Scientist: The target is a C1q-like domain-containing protein from Paenibacillus harenae, and the binder is a 69-residue minibinder.

Target sequence: MISKQALRKKMLTSGLGKKCGPIRHKAKRPVLCKRKGSAFSAVSNADQPISQFIQVQFNQEVFDLNNEYNPATSIFTARRSGIYVLFASINYLPATDVAGVVAIAIFANESILVDSEAIRLNGTIVSVTGIVQLRAGDRVGVFAAVSDGSGVIDPFNTRFEGSRVQ

Starting binder: NEEEERRRLAEGLQRMREDLMEQLDDEMRRELREKVAKADDPEEMFLALLRFYARLVLRNADDEEAEAQ

Predicted complex (target, then binder):
Amino acid sequence: MISKQALRKKMLTSGLGKKCGPIRHKAKRPVLCKRKGSAFSAVSNADQPISQFIQVQFNQEVFDLNNEYNPATSIFTARRSGIYVLFASINYLPATDVAGVVAIAIFANESILVDSEAIRLNGTIVSVTGIVQLRAGDRVGVFAAVSDGSGVIDPFNTRFEGSRVQ
Amino acid sequence: NEEEERRRLAEGLQRMREDLMEQLDDEMRRELREKVAKADDPEEMFLALLRFYARLVLRNADDEEAEAQ
């Protein structure tokens, strides 16, 4: 087991950052280097017409700590296997006053990763969140569907974000 | 009127199913027909259709990336 003094000295001499280093005697469960953080947040900056189905676009990146989010495709690609918390929301404005059903889902690996919400309202914010397991290379998108045939996803409160928690 | 809203929902779902079926390959069509046959709840049907749409979109994104490389 490496002493606190030896670890502290190594951090001071290597430029004040926490780094993975070979300075430790290996134990059965070695002290793991903290992995580079994984978190992203993206929003929409324009109206998106929807008639039946859409892959929701979040074309404005707010931040992306591990270069895992592509705002051009609105797809998150996990660089590492792990446990992720994901959140998505859309602001749906139907074209008519007639109530309809709207659903949102976070999807990867040929399945819905987190539940969606279906409601019958004139205009609403629909959101979903979940904790999911992803493998390195998994691609994640946000999808929506509407039963009333037409409407707009408004950029206000339309966002996609997440973080690897383990 | 609840009966009219239910009818409109059913008609909307039928149109969505028909349009999606035209885009799916034979394997996905078979899978969707089996799922639809078991779904009694309109919201469950709605999510099933969305699942298959998402599968189609992400599969096409994979194909486009591979072709561009």

What is the site like?

Colleague: It is mostly strands, where the target's aromatic F53, F107 and F143 surround small A103, A105 and A145, with charged R139 at the edge. The binder's helix 3 makes most contacts, helped by helix 1. All structures and outcomes here are computed, and none is measured.

Scientist: What does the first round, D19N/M21E/E43L, do?

Colleague: In helix 1, D19 hydrogen-bonds to target Q52, while M21 and helix 3's E43 lack lasting contacts. Predicted affinity is essentially unchanged. N19 keeps the bond, suggesting that charge is unnecessary there. We keep the parent sequence, the best so far.

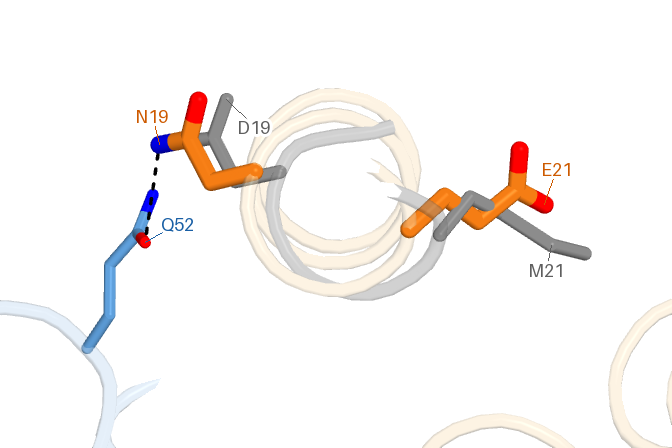
D19N and M21E with target Q52, showing old side chains in gray, new ones in orange and target residues in blue. Each close-up shows one of several predicted models, with close polar atoms joined by dashes; the description keeps to bonds found in a majority of the models.

Scientist: And F46Y/L49I/R51M, in helix 3?

Colleague: F46 covers target V101, A103 and A145 through S147, L49 meets target F53, and R51 meets target I112. Predicted affinity falls sharply. I49 holds its contact and M51 adds target F107, but Y46 loses V101 and A103 while hydrogen-bonding to S147's backbone. Its hydroxyl may suit that nonpolar patch poorly, though no substitution is isolated.

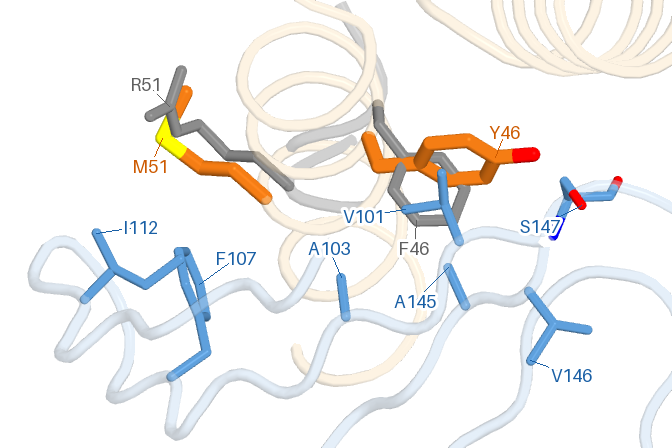
F46Y and R51M with target V101, A103, F107 and I112.

Scientist: What about L50F/A61M?

Colleague: In helix 3, L50 sits against target F53, A105 and F143 through A145, and A61 grazes target I75 and R139. The pair scores below the parent sequence. F50 adds target A103 and M61 rests on I75, but binder D19, R55 and D62 lose contacts. Perhaps the ring displaces the helix.

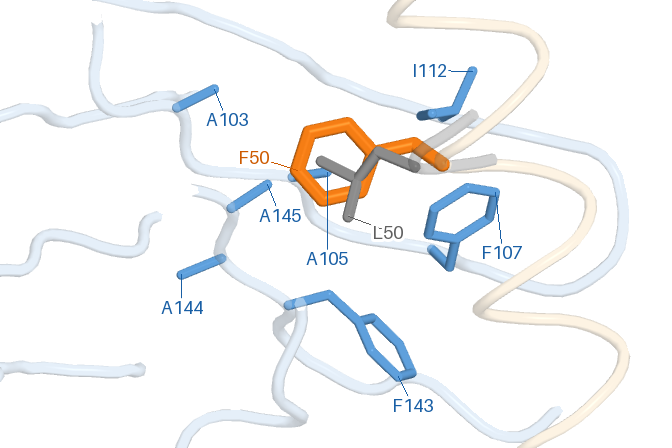
L50F with target A103, A105 and F143.

Scientist: Next comes L20K/Y53D/E65D.

Colleague: Binder Y53 lies against target F53, I54 and F143, E65 forms a salt bridge with target R139, and L20 has no stable partner. The combination is predicted to impair binding severely. No reliable pose emerges, so new contacts are unknown. Placing a carboxylate among nonpolar groups at position 53 is a plausible cause.

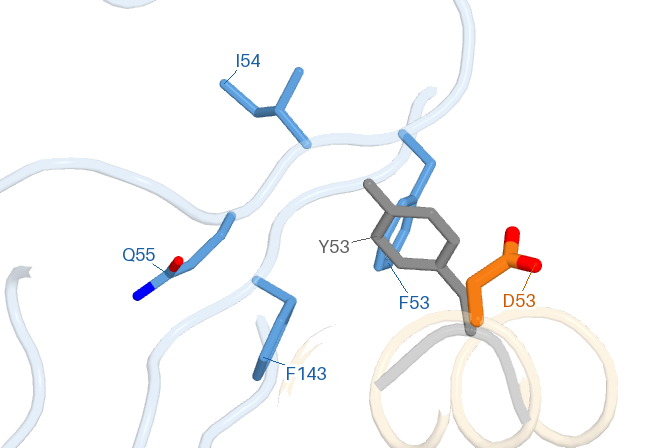
Y53D with target F53, I54 and F143.

Scientist: How does A48V/L50F fare?

Colleague: A48 makes no persistent target contact, and L50 occupies the central patch. Predicted affinity decreases. V48 stays unengaged, while F50 adds target A103, I104 and F107. The shared L50F is the likelier culprit, so more contacts need not mean a better fit.

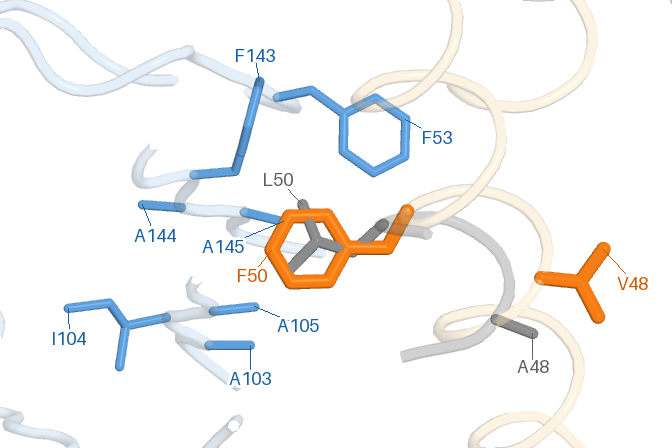
A48V and L50F with target F53, A103, I104 and A105.

Scientist: And R8V/L50M/V57S?

Colleague: R8 in helix 1 brushes target V98, L50 is central, and V57 meets target Q55 and F143. This scores far below the parent sequence. V8 reaches target D148, but M50 loses A105, S57 loses Q55, and binder M16, D19 and F46 shed contacts. Looser helix 3 packing could explain it.

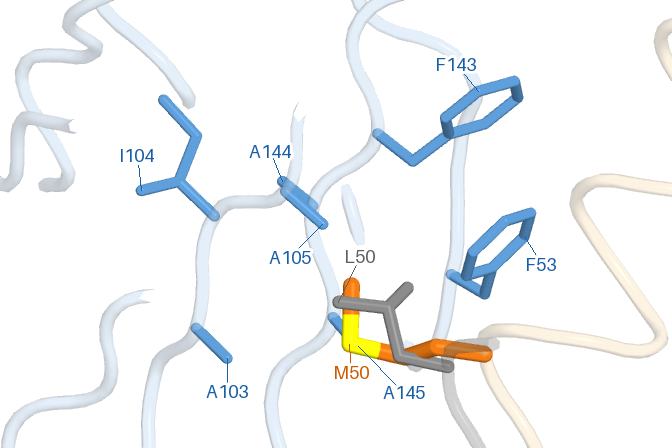
L50M with target F53, A105 and F143.

Scientist: What does L58M do alone?

Colleague: L58, in helix 3, touches target I75, F107 and F143. Predicted affinity rises, and this becomes the parent sequence. M58 retains those partners and adds target R139, while binder D19 settles against target Q52. The longer, flexible side chain probably follows this surface better.

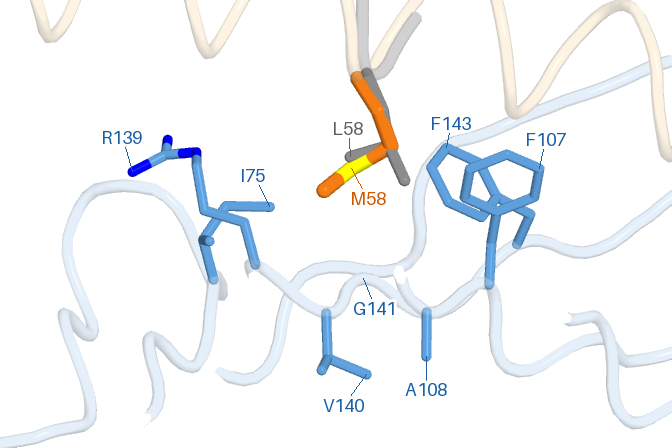
L58M with target I75, F107, R139 and F143.

Scientist: Then L20F/F46Q/D62F?

Colleague: L20 now touches target F53, F46 covers the V101 patch, and D62 pairs with target R139. Predicted affinity drops steeply. F20 and F62 keep those neighbours, without the salt bridge. Q46 hydrogen-bonds to target V101's backbone but packs only against A145. As with tyrosine, a hydrogen bond seems poor compensation for lost nonpolar contact.

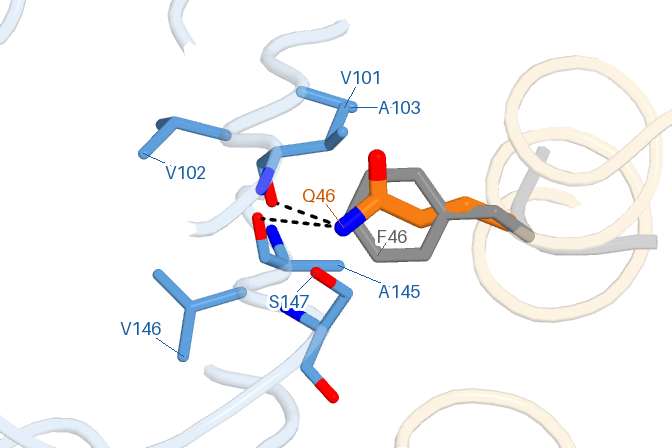
F46Q with target V101, A103, A145 and V146.

Scientist: What about E65Q?

Colleague: E65, near the binder's end, now only skims target R139. The variant scores level with the parent sequence, which stays. Q65 is equally peripheral, so that charge appears to matter little. A new salt bridge between binder E5 and target R120 brings no evident gain.

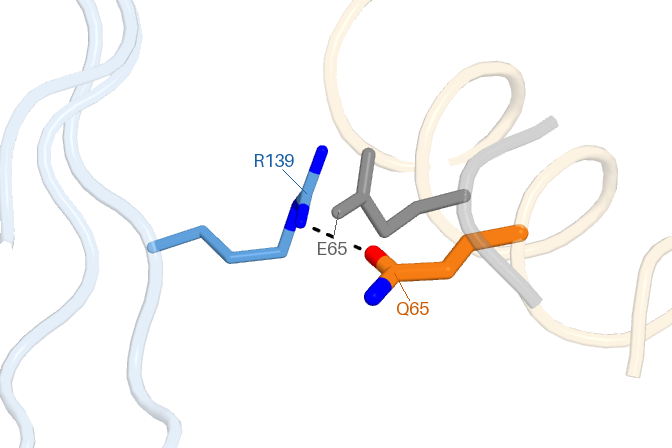
E65Q with target R139.

Scientist: And L49F?

Colleague: L49 leans on target F53. Predicted affinity holds steady, and the substitution is not kept. F49 meets the same ring, while binder D19 loses its hydrogen bond. This position apparently has room for either hydrophobic side chain.

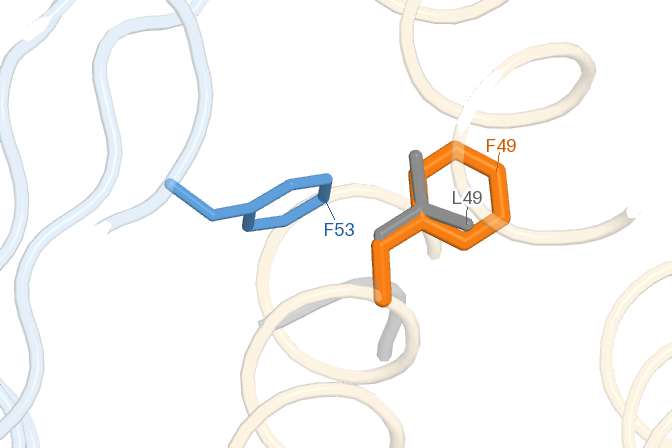
L49F with target F53.

Scientist: How about Y53F/M58W?

Colleague: Binder Y53 contacts target F53, I54 and F143, and M58 spans target I75, F107, R139 and F143. Together the substitutions are predicted to impair binding. The phenylalanine keeps tyrosine's partners. W58 spreads to target N109, E110, V140 and G141, but it and binder R55 lose F107. Tryptophan may be too bulky, though the missing hydroxyl could also matter.

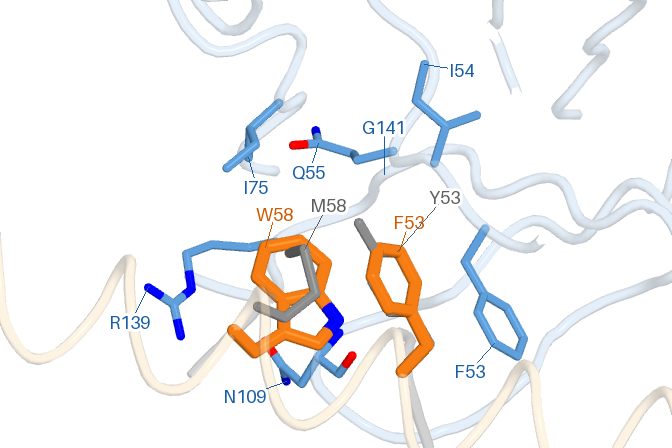
Y53F and M58W with target F53, I54, I75 and N109.

Scientist: And L50F/Y53F/D62A?

Colleague: L50 and Y53 share target F53 and F143, while D62 bridges to target R139. Predicted affinity falls. F50 again spreads wider, position 53 keeps its partners, A62 loses the bridge, and binder M16 and D19 lose contacts. Every variant carrying L50F has scored lower, which suggests crowding.

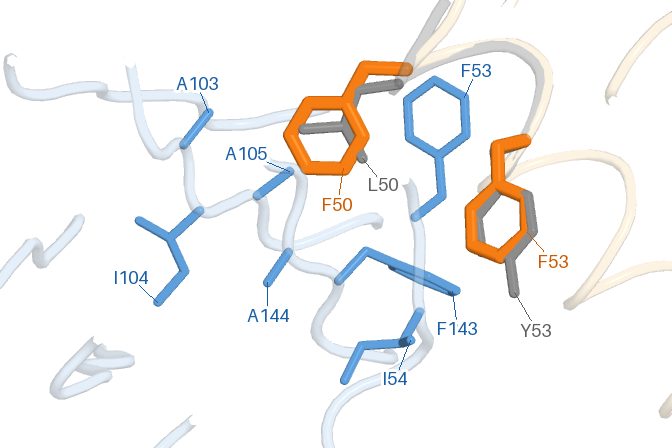
L50F and Y53F with target F53, I54, A103 and A105.

Scientist: What happens with L50K?

Colleague: L50 lies on the target's nonpolar floor around A105 and A145. Predicted affinity decreases drastically, and the binder has no dependable placement. Burying a charge there is probably costly, and this time the substitution stands alone.

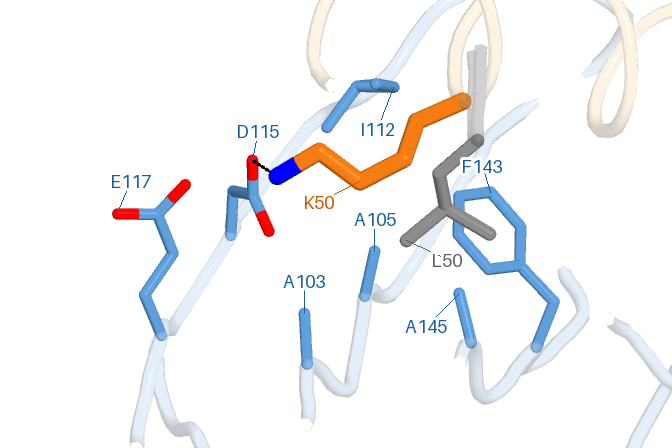
L50K with target A103, A105, F143 and A145.

Scientist: Next is G12V/Y53F/M58V.

Colleague: G12 in helix 1 passes close to target S147, while Y53 and M58 flank target F143. The design scores well below the parent sequence, a large loss. V12 presses on S147, and binder M16 loses target V146 and S147. Position 53 keeps its partners, but V58 trades all of methionine's for target N109 and E110. Crowding at 12 and short reach at 58 may both contribute.

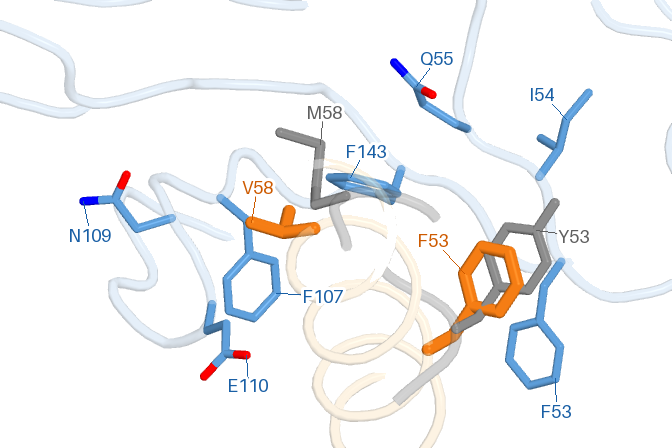
Y53F and M58V with target F53, F107, N109 and E110.

Scientist: What about M21E/A61M/D63A?

Colleague: M21 and D63 have no regular target partners, and A61 just reaches target R139. Predicted affinity increases, so all three are carried forward. M61 rests against target I75, while E21 and A63 remain unengaged. That hydrophobic contact is a plausible reason, though unproven. Its earlier pairing with L50F may have masked a benefit.

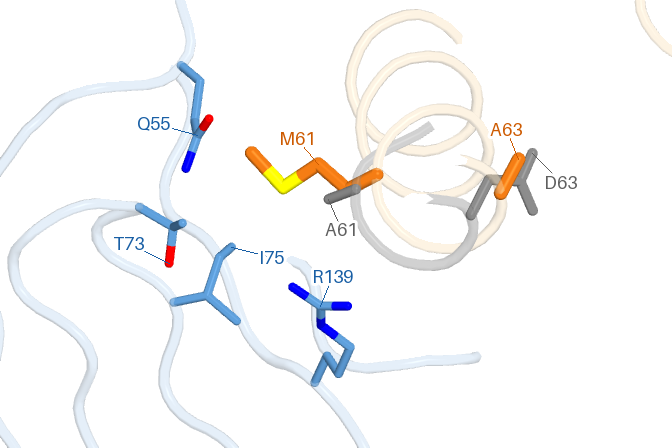
A61M and D63A with target Q55, T73, I75 and R139.

Scientist: And R15A/D62A?

Colleague: R15 in helix 1 forms a salt bridge with target D148, as D62 does with target R139. The pair is predicted to improve binding and joins the parent sequence. A15 only grazes target Q52, and A62 has no lasting contact. The contacts do not explain the gain, though alanine may stabilize the helices.

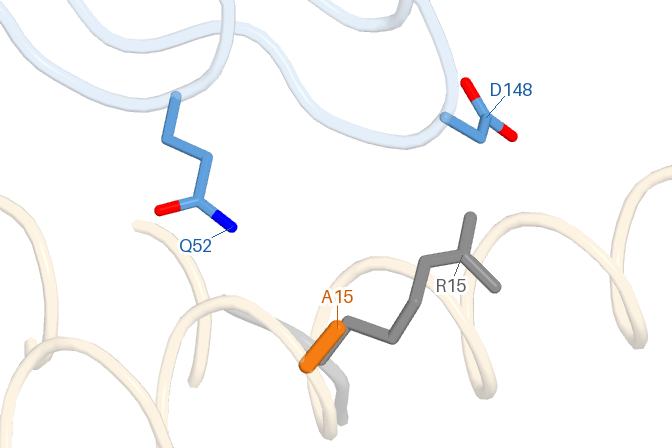
R15A with target Q52 and D148.

Scientist: What does A15V/L49F/R51A do?

Colleague: A15 skims target Q52, L49 meets target F53, and R51 meets target I112. Predicted affinity hardly moves, so the parent sequence stays. Each replacement keeps its partner, suggesting tolerant positions. Binder R8 gains a salt bridge to target D148, while L9, L13 and D19 lose hydrogen bonds.

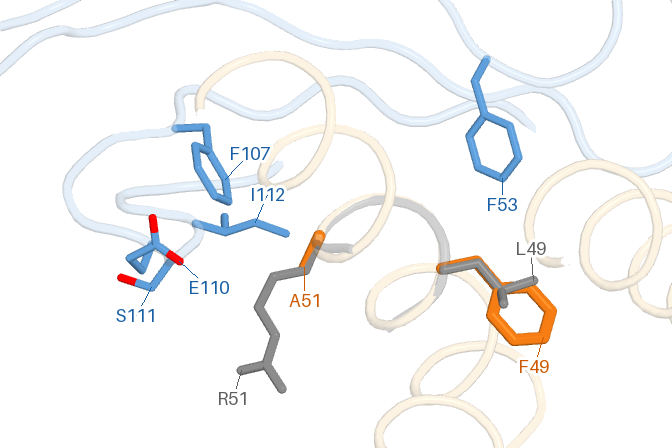
L49F and R51A with target F53 and I112.

Scientist: Which design is best overall?

Colleague: The one carrying R15A/M21E/L58M/A61M/D62A/D63A. It scores far above the start, with a confidently predicted interface.

Final binder: NEEEERRRLAEGLQAMREDLEEQLDDEMRRELREKVAKADDPEEMFLALLRFYARLVMRNMAAEEAEAQ

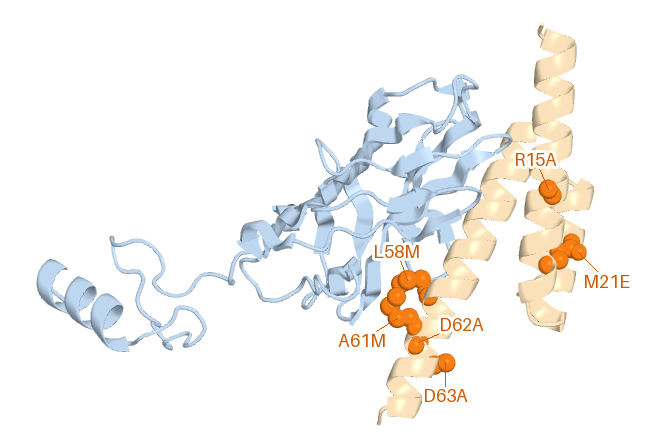
The final complex, with the target pale blue, the binder pale orange and side chains that differ from the start as orange spheres.

Scientist: So what does this target want from a binder?

Colleague: The predictions favor a closely fitted hydrophobic face on helix 3. That means phenylalanine at 46 over target V101 and A103, leucine at 50 over A105 and A145, and tyrosine at 53 with valine at 57 beside target F143. Methionine suits 58, and probably 61, near target I75. From helix 1, M16 adds contact with target F53 and V146. Binder positions 49 and 51 look tolerant, and the salt bridges from 15, 62 and 65 appear dispensable.

Above all, the predictions argue against charge at 50. With less certainty, because those substitutions came in groups, they disfavor polar groups at 46 and 57, aspartate at 53, phenylalanine or methionine at 50, and tryptophan or valine at 58.